# An antibody Fv against a Pseudomonas LuxR-family regulator

The starting design was an antibody Fv modelled against a LuxR-family regulatory protein from Pseudomonas.

Target: MEFVTYGSLFGKLGSILAERELQCLLAIANGDTDKEVAKRDGVSPRSIKGRIESAMHKLGVFKRAALVAEAMRLGLIGFSCNMTPSPQQNHDQDSHDGVFLA

Starting design: VH: QVQLVQSGAEVKKPGASVKVSCKGSGYIFTTYSIHWVRQAPGQRLEWIGEILPYFGSTYYNQKFKGRVTLTVDISASTAYMELSSLRSEDTAVYYCARLNMYGGGGVAFDVWGQGTLVTVSS VL: DVVMTQSPLSLPVTPGEPASISCRSSQSLLLGNRMTFLNWYLQKPGQSPQLLIYGASNRASGVPDRFSGSGSGTDFTLKISRVEAEDVGVYYCMQILRNPITFGQGTKVEIK

Computed backbone of the complex, before any changes:
Amino acid sequence: MEFVTYGSLFGKLGSILAERELQCLLAIANGDTDKEVAKRDGVSPRSIKGRIESAMHKLGVFKRAALVAEAMRLGLIGFSCNMTPSPQQNHDQDSHDGVFLA
Amino acid sequence: QVQLVQSGAEVKKPGASVKVSCKGSGYIFTTYSIHWVRQAPGQRLEWIGEILPYFGSTYYNQKFKGRVTLTVDISASTAYMELSSLRSEDTAVYYCARLNMYGGGGVAFDVWGQGTLVTVSS
Amino acid sequence: DVVMTQSPLSLPVTPGEPASISCRSSQSLLLGNRMTFLNWYLQKPGQSPQLLIYGASNRASGVPDRFSGSGSGTDFTLKISRVEAEDVGVYYCMQILRNPITFGQGTKVEIK
Repeated sequence: MEFVTYGSLFGKLGSILAERELQCLLAIANGDTDKEVAKRDGVSPRSIKGRIESAMHKLGVFKRAALVAEAMRLGLIGFSCNMTPSPQQNHDQDSHDGVFLA
Repeated sequence: QVQLVQSGAEVKKPGASVKVSCKGSGYIFTTYSIHWVRQAPGQRLEWIGEILPYFGSTYYNQKFKGRVTLTVDISASTAYMELSSLRSEDTAVYYCARLNMYGGGGVAFDVWGQGTLVTVSS
Repeated sequence: DVVMTQSPLSLPVTPGEPASISCRSSQSLLLGNRMTFLNWYLQKPGQSPQLLIYGASNRASGVPDRFSGSGSGTDFTLKISRVEAEDVGVYYCMQILRNPITFGQGTKVEIK
């Protein structure tokens, strides 16, 4: 099993998302615009939009915020920084569930 | 409470197939991948493969590719491992395990099934 | 495949004394200068494995603070500051960075 990282996030390779789709998703989830991602990857912003739309289609969602939320829910992406919530009692989603103090 | 409960022990002859079940409870089954790991007597743990329940996507250890099939029944919150063309060296305890992606710290099997002994004998 | 090598393979201990287990990987388990894909599991007699340490150094929920993990790259250590009777069993390191996922040989900890 292989992974990629981007900023405060990481993602699981070898899933339903292609590597380039996962990389775009991580960048978008970290706050990058299509233009910023396109510049970094040496492609057009239209190509980035296409990758994100393909990911949305694969996960059955219709908005970018929903794409990020669904990818988190399905365990395709997570936080690469240690974000341990003070009152956390539930083991199931402590890495995803937004109880982080930061 | 999060649990993985496996089907009972099996005794099989060489050349047969076995199908082990792993039922998840206490969590949303589709949000975690299920891995299968075996342990032959006195041997180290050996990874068999992974299934992502929401998509049915599978990844196999090449050692078992062609003989192992991982499936899920989402409505029953149950994963299955089928191993065919059994040999005596397939005698082992077979475990299912849930993969958790921890924030800031890594990826690990946080919950394991109780194990299923599969005995292959002539 | 990434080869995981543990030492010692057998570790008899006196209750109340420290224990230390070494694990080496044939390839670095560090990704992006931030994440380490090394886990420690304990298999008590007659039980399935249970997670102790993830990410080389993070204790899983419910694991006593006498357990600590350290290391990065290819060299890792699990320490038990004061061994208790309930700590007997086989300890495994595991890498989860590269397929196939691989385990060390195990270190059997027992009371002498």

All structures and effects described here came from computational prediction, not measurement. Binder residues carry H: or L: for the heavy or light chain, target residues have no prefix, and numbering is sequential along each chain.

The second heavy-chain loop lay against Ser15, Ile16, Leu59 and Leu74, and its H:Glu50 formed a salt bridge with Lys12. The third reached Phe10 and the stretch from Gly75 to Cys81. The light chain mainly covered the target's N-terminal residues, including Phe3.

## H:Gly104Ser and H:Gly105His

The first mutant had serine in place of H:Gly104, whose backbone hydrogen-bonded to Phe79 and Cys81, and histidine in place of H:Gly105, which grazed Ser80. On this prediction, the pair would make binding weaker, so the start remained the incumbent, the best design so far. No reliable pose emerged. The loop may have needed glycine's flexibility.

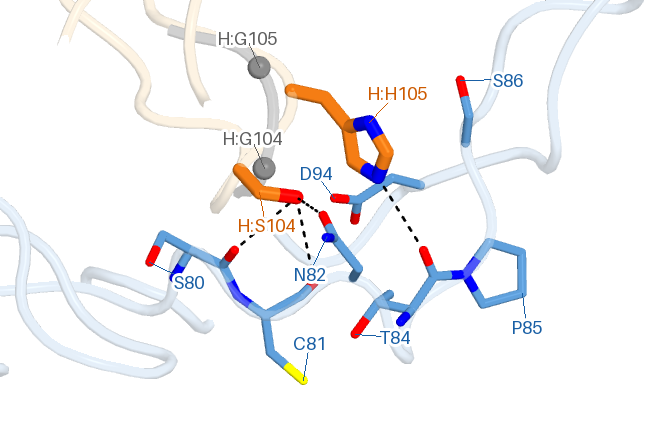
H:Gly104Ser and H:Gly105His near Ser80 and Cys81, with old side chains gray, new ones orange and target residues blue. These views use one predicted model apiece and draw its polar contacts as dashes; the text goes by what most predictions agree on, which may be fewer bonds.

## H:Met101Phe, L:Phe37Leu and L:Ile96Thr

Phenylalanine stood in place of H:Met101, which contacted Phe10, Gly75 and Ile77. With it came leucine in place of L:Phe37, which rested on Phe3, and threonine in place of L:Ile96, which brushed Met1 and Phe3. Once these were introduced, the Fv became a weaker predicted binder. Its placement was too uncertain to assign a cause.

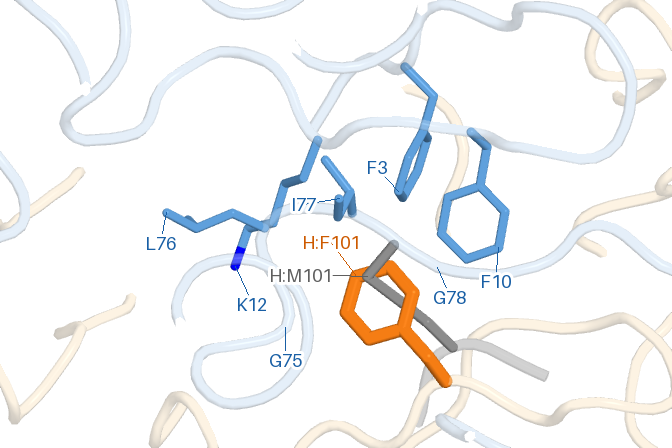
H:Met101Phe among Phe10, Gly75 and Ile77.

## H:Met101Phe and L:Ile96Tyr

Phenylalanine in place of H:Met101, beside Phe10, was now paired with tyrosine in place of L:Ile96, near Met1. The mutant was expected to grip more loosely than the incumbent. No dependable structure showed whether either ring was responsible.

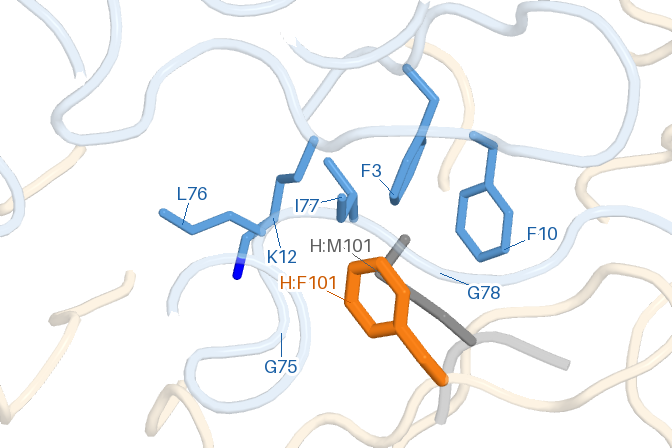
H:Met101Phe with Phe3, Phe10 and Ile77.

## H:Gly106Phe and L:Phe37Ile

This mutant carried phenylalanine in place of H:Gly106, which skimmed Phe10, and isoleucine in place of L:Phe37, which met Phe3. In their presence, modelled binding appeared diminished. The pose was unresolved, though a ring replacing glycine could have crowded the loop.

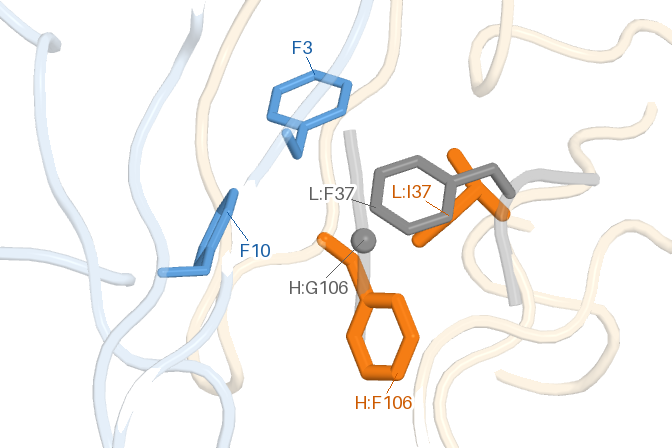
L:Phe37Ile and H:Gly106Phe laid onto the earlier pose beside Phe3 and Phe10.

## H:Thr31Asp and H:Asn100Gly

Aspartate went in place of H:Thr31, which leaned on Arg73, and glycine in place of H:Asn100, which had no lasting target contact. In predicted binding, the mutant was impaired. No clear pose explained this. Aspartate should suit a nearby arginine, but the added glycine may have loosened the third heavy loop.

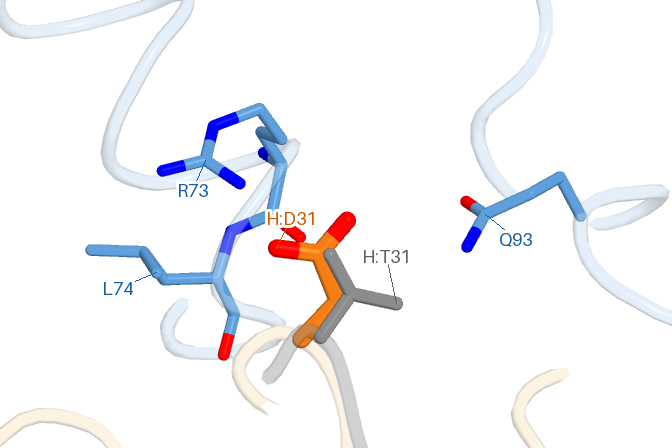
H:Thr31Asp laid onto the earlier pose near Arg73 and Leu74.

## H:Ser33Trp and H:Tyr54Lys

Tryptophan was put in place of H:Ser33, a hydrogen-bond partner of Lys12, and lysine in place of H:Tyr54, which lay on Leu74. On this prediction, the mutations would make binding stronger, and the mutant became the incumbent.

In a shifted pose, the tryptophan covered Lys12 and Ser15, while H:Gly104 lost its bond to Cys81. The lysine kept the Leu74 contact and formed a salt bridge with Glu70, despite the like charge of Arg73 nearby. Broader packing, the ion pair or both could account for the gain.

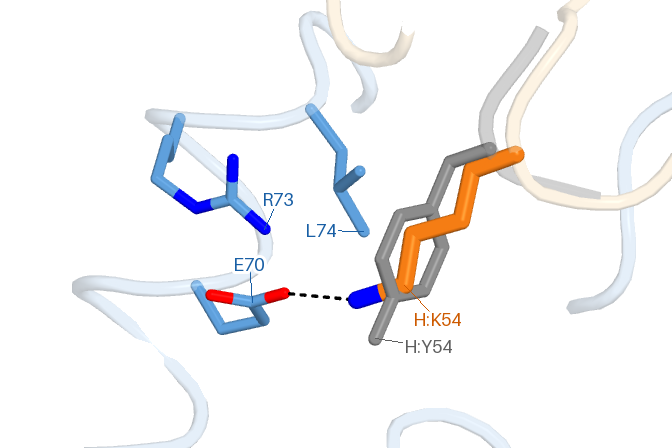
H:Tyr54Lys with Glu70, Arg73 and Leu74.

## H:Trp33Ser and L:Met35Ile

Serine returned in place of H:Trp33, over Lys12 and Ser15, with isoleucine in place of L:Met35, which touched Phe10 and Ser80. With both introduced, the Fv became a far weaker predicted binder and had no trustworthy pose. Loss of either the ring's surface or methionine's reach was a plausible cause.

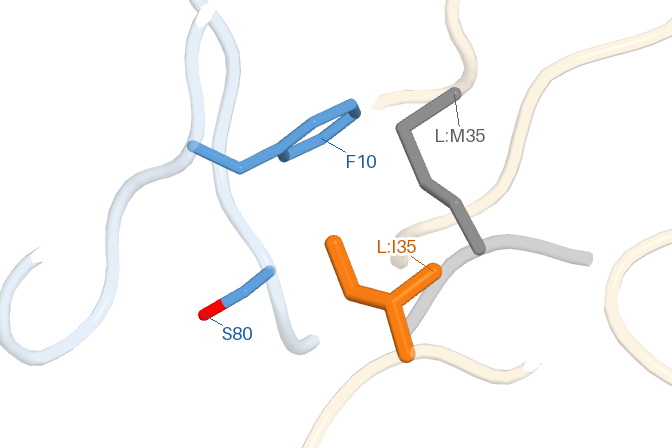
L:Met35Ile beside Phe10 and Ser80.

## H:Thr31Asp, H:Met101Phe and L:Phe37Leu

Aspartate stood in place of H:Thr31, which now touched Arg73 and Leu74. It was joined by phenylalanine in place of H:Met101, against Phe10, Gly75 and Ile77, and leucine in place of L:Phe37, against Phe3. The mutant was expected to grip far more tightly than the incumbent, and succeeded it.

H:Asp31 formed a salt bridge with Arg73, H:Phe101 added Lys12 to the methionine's contacts, and L:Leu37 still met Phe3. H:Trp33 also gained a hydrogen bond to the Gly75 backbone. Charge pairing and fuller packing probably helped, in unknown shares. All three mutations had appeared in losing mutants, so their companions or the background evidently mattered.

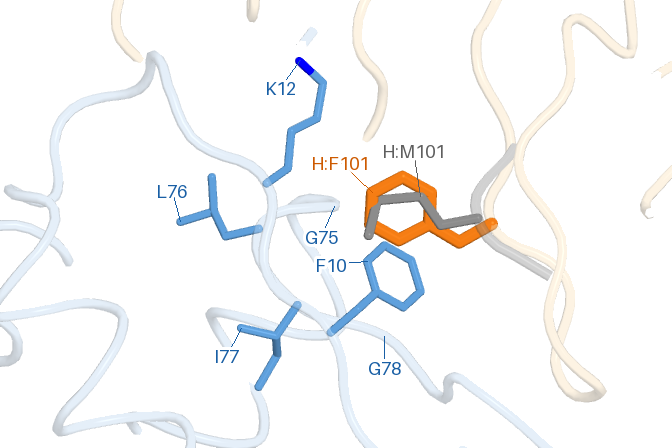
H:Met101Phe among Phe10, Lys12, Gly75 and Ile77.

## H:Trp33Phe and L:Leu97Ile

Phenylalanine went in place of H:Trp33, which contacted Lys12, Ser15 and Gly75, and isoleucine in place of L:Leu97, which grazed Met1, Glu2 and Phe3. In their presence, computed binding appeared enhanced, and both were carried forward.

The pose moved. H:Phe33 gave up the Gly75 hydrogen bond but kept Lys12 and Ser15 and reached Leu76, while L:Leu31 gained Phe10. L:Ile97 stayed peripheral. The smaller ring may have seated better, although its effect was not isolated.

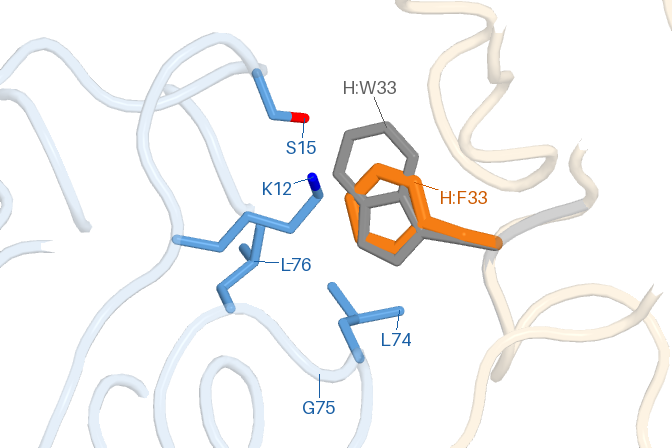
H:Trp33Phe near Lys12, Ser15 and Leu76, with the old binder laid onto the new pose.

## H:Phe101Trp and L:Met35Thr

This mutant had tryptophan in place of H:Phe101, which touched Phe10, Lys12, Gly75, Ile77 and Gly78, and threonine in place of L:Met35, against Phe10 and Ser80. Its predicted binding was greatly impaired.

As the pose shifted, the tryptophan traded Lys12 for Phe3, and the threonine only brushed methionine's former partners. L:Arg34 lost its hydrogen bond to Gly7. Backbone bonds regained by H:Gly104 apparently could not offset an oversized ring, a shortened side chain or both.

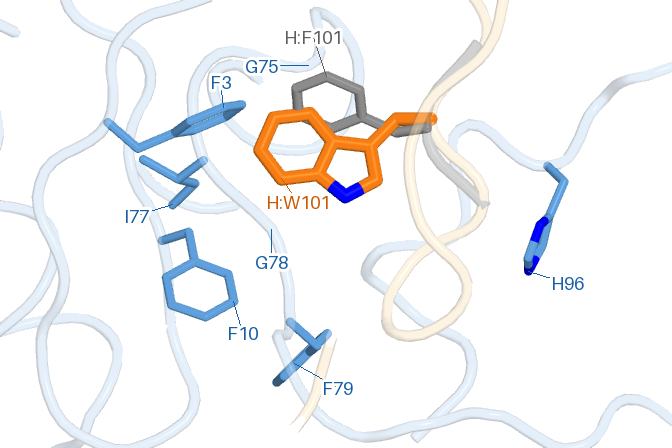
H:Phe101Trp with Phe3, Phe10 and Ile77.

## H:Leu99Val and H:Tyr102Pro

Valine was put in place of H:Leu99, by now against Lys12, and proline in place of H:Tyr102, which skimmed Phe79. On this prediction, the pair would make binding weaker. The valine met Met1 in an altered pose, where H:Phe101 lost Lys12 and Ile77 and H:Val107 lost Phe10. A shorter side chain or proline's constrained backbone may have displaced the loop.

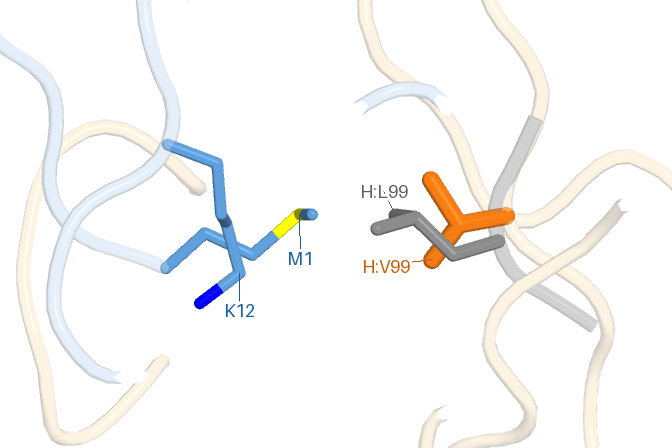
H:Leu99Val with Met1 and Lys12.

## L:Met35Tyr and L:Ile96Glu

Tyrosine stood in place of L:Met35, the partner of Phe10 and Ser80, and glutamate in place of L:Ile96, at the edge of Phe3. Once they were introduced, the Fv became a much weaker predicted binder. Its pose was undetermined, but excess bulk or a charge beside a nonpolar surface could have been costly.

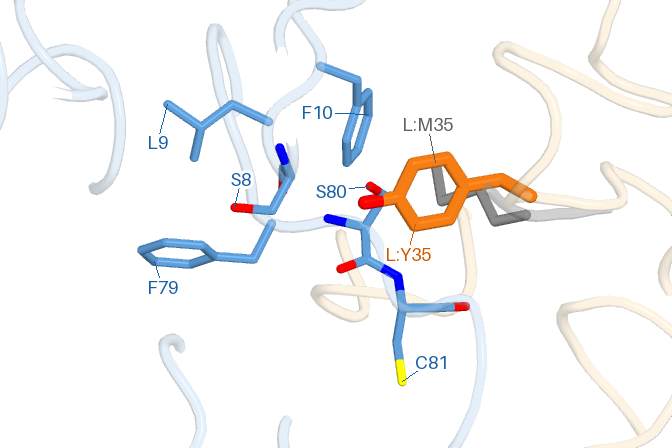
L:Met35Tyr laid onto the earlier pose near Phe10 and Ser80.

## H:Asp31Glu, L:Leu37Ile and L:Asn58Asp

Glutamate went in place of H:Asp31, which paired with Arg73, isoleucine in place of L:Leu37, on Phe3, and aspartate in place of L:Asn58, which lacked a stable contact. The mutant was expected to grip far more loosely than the incumbent. Although the pose shifted, the salt bridge and Phe3 contact survived and backbone hydrogen bonds were added. The contacts did not explain the loss.

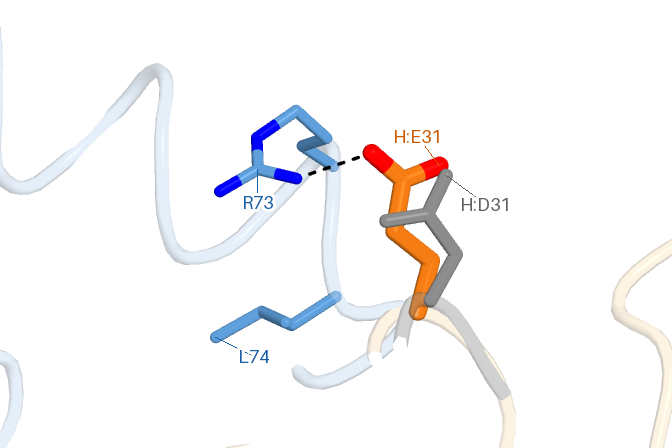
H:Asp31Glu beside Arg73 and Leu74, with the old binder laid onto the new pose.

## H:Asp31Arg and H:Phe55Tyr

Arginine in place of H:Asp31, opposite Arg73, accompanied tyrosine in place of H:Phe55, which nestled against Ile16, Leu59 and Leu74. In their presence, modelled binding appeared sharply diminished.

The salt bridge gave way to two neighbouring positive charges. The tyrosine kept the ring's contacts and hydrogen-bonded to the Leu59 backbone, but the pose moved and H:Phe101 lost Lys12 and Ile77. Repulsion was a likely cause, though the hydroxyl could have contributed.

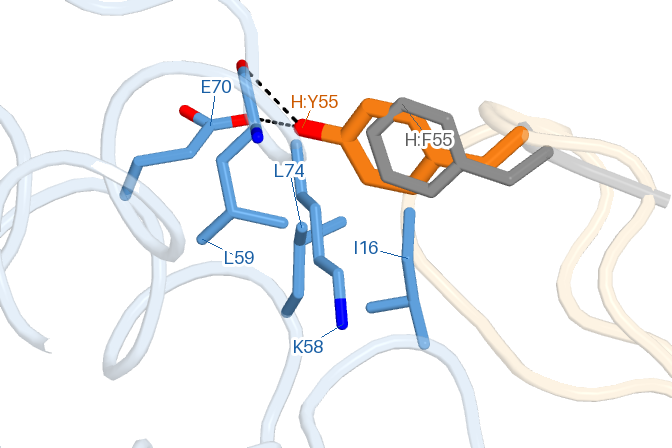
H:Phe55Tyr among Ile16, Leu59 and Leu74.

## H:Glu50Leu, H:Leu99Val and H:Asn100Arg

Leucine in place of H:Glu50 and valine in place of H:Leu99 changed two partners of Lys12, while arginine in place of H:Asn100 changed a residue without steady contact. Predicted binding was severely impaired, and no credible pose remained. Leucine cannot balance lysine's charge, which may explain part of the loss.

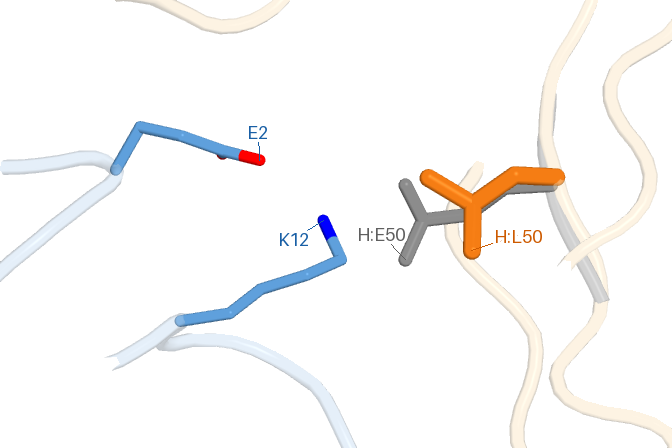
H:Glu50Leu laid onto the earlier pose near Glu2 and Lys12.

## H:Phe55Leu and H:Gly105Tyr

Leucine stood in place of H:Phe55, on Ile16, Leu59 and Leu74, and tyrosine in place of H:Gly105, which brushed Phe79, Ser80 and Cys81. On this prediction, they would make binding far weaker. Without a settled pose, an underfilled hydrophobic patch and a crowded loop were both possible reasons.

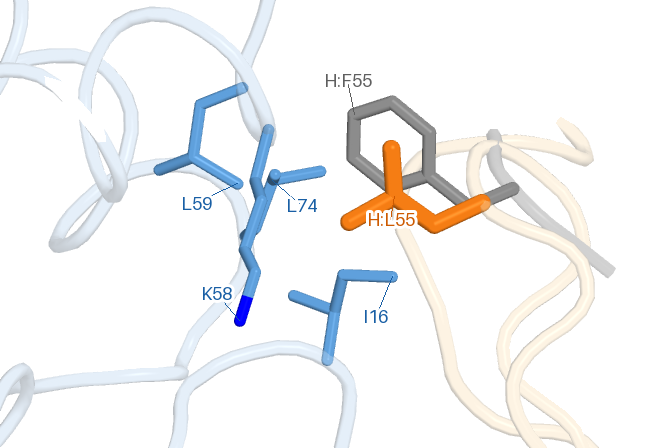
H:Phe55Leu with Ile16, Leu59 and Leu74.

## L:Leu31Asn and L:Ile97Leu

Asparagine went in place of L:Leu31, which spanned Phe3, Thr5 and Phe10, and leucine returned in place of L:Ile97, which grazed Glu2 and Phe3. With both introduced, the Fv became a far weaker predicted binder. The asparagine kept only Phe3, L:Leu97 remained marginal, and in the shifted pose H:Phe101 lost Lys12 and Ile77. A polar amide probably suited this aromatic patch poorly.

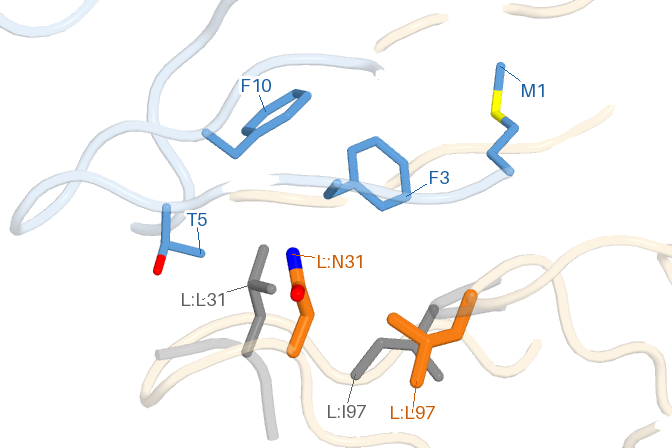
L:Leu31Asn and L:Ile97Leu with Met1, Phe3, Thr5 and Phe10.

## H:Gly105Ile, L:Gly32Ser and L:Met35Gln

This mutant carried isoleucine in place of H:Gly105, near Phe79 through Cys81, serine in place of L:Gly32, which skimmed Thr5, and glutamine in place of L:Met35, against Phe10 and Ser80. It was expected to grip much more loosely than the incumbent and could not be placed reliably. Lost flexibility or added polarity beside Phe10 may have been responsible.

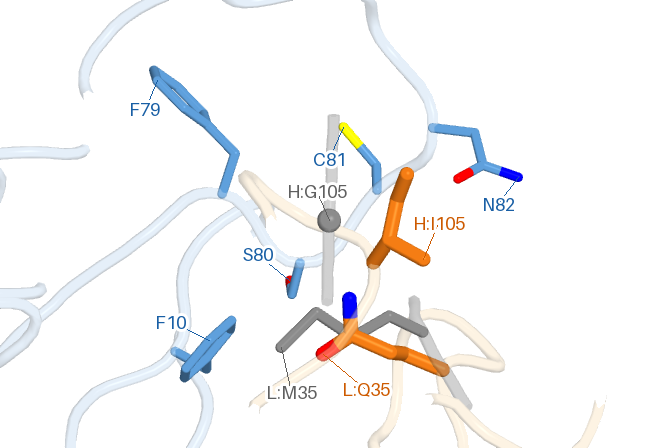
L:Met35Gln and H:Gly105Ile near Phe10, Phe79 and Ser80.

## The overall best and what the target favored

The best design was the mutant that introduced H:Phe33 and L:Ile97, retaining H:Asp31, H:Lys54, H:Phe101 and L:Leu37. Its interface was confidently modelled, and its predicted binding far exceeded that of the start.

Final design: VH: QVQLVQSGAEVKKPGASVKVSCKGSGYIFTDYFIHWVRQAPGQRLEWIGEILPKFGSTYYNQKFKGRVTLTVDISASTAYMELSSLRSEDTAVYYCARLNFYGGGGVAFDVWGQGTLVTVSS VL: DVVMTQSPLSLPVTPGEPASISCRSSQSLLLGNRMTLLNWYLQKPGQSPQLLIYGASNRASGVPDRFSGSGSGTDFTLKISRVEAEDVGVYYCMQIIRNPITFGQGTKVEIK

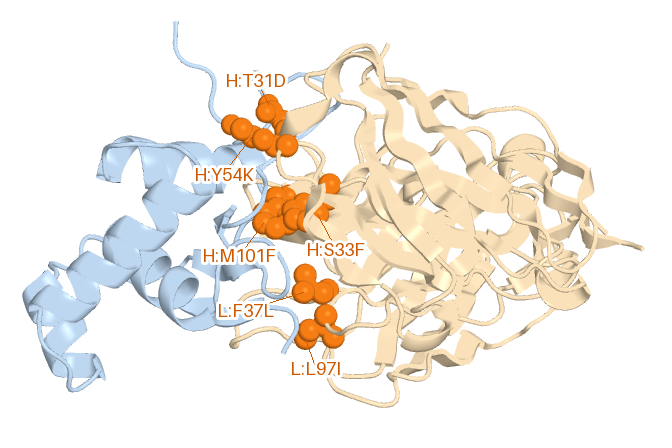
The whole final complex, with the target pale blue, the binder pale orange and side chains differing from the start as orange spheres.

The predictions favored hydrophobic side chains of particular sizes. Phenylalanine served at H:33 against Lys12, Ser15 and Leu76, at H:55 against Ile16, Leu59 and Leu74, and at H:101 between Phe10 and Ile77. H:Val107, L:Leu31, L:Met35 and L:Leu37 covered the patch formed by Phe3 and Phe10. Three salt bridges complemented this packing: H:Asp31 with Arg73, H:Glu50 with Lys12, and H:Lys54 with Glu70.

Because mutations came in groups, warnings about single positions remain inferences. The predictions disfavored mutants that replaced the glycines at H:104 to H:106, exchanged L:Met35 or L:Ile96, enlarged H:101 to tryptophan, made L:31 polar, removed the acid at H:50, or put a positive charge at H:31.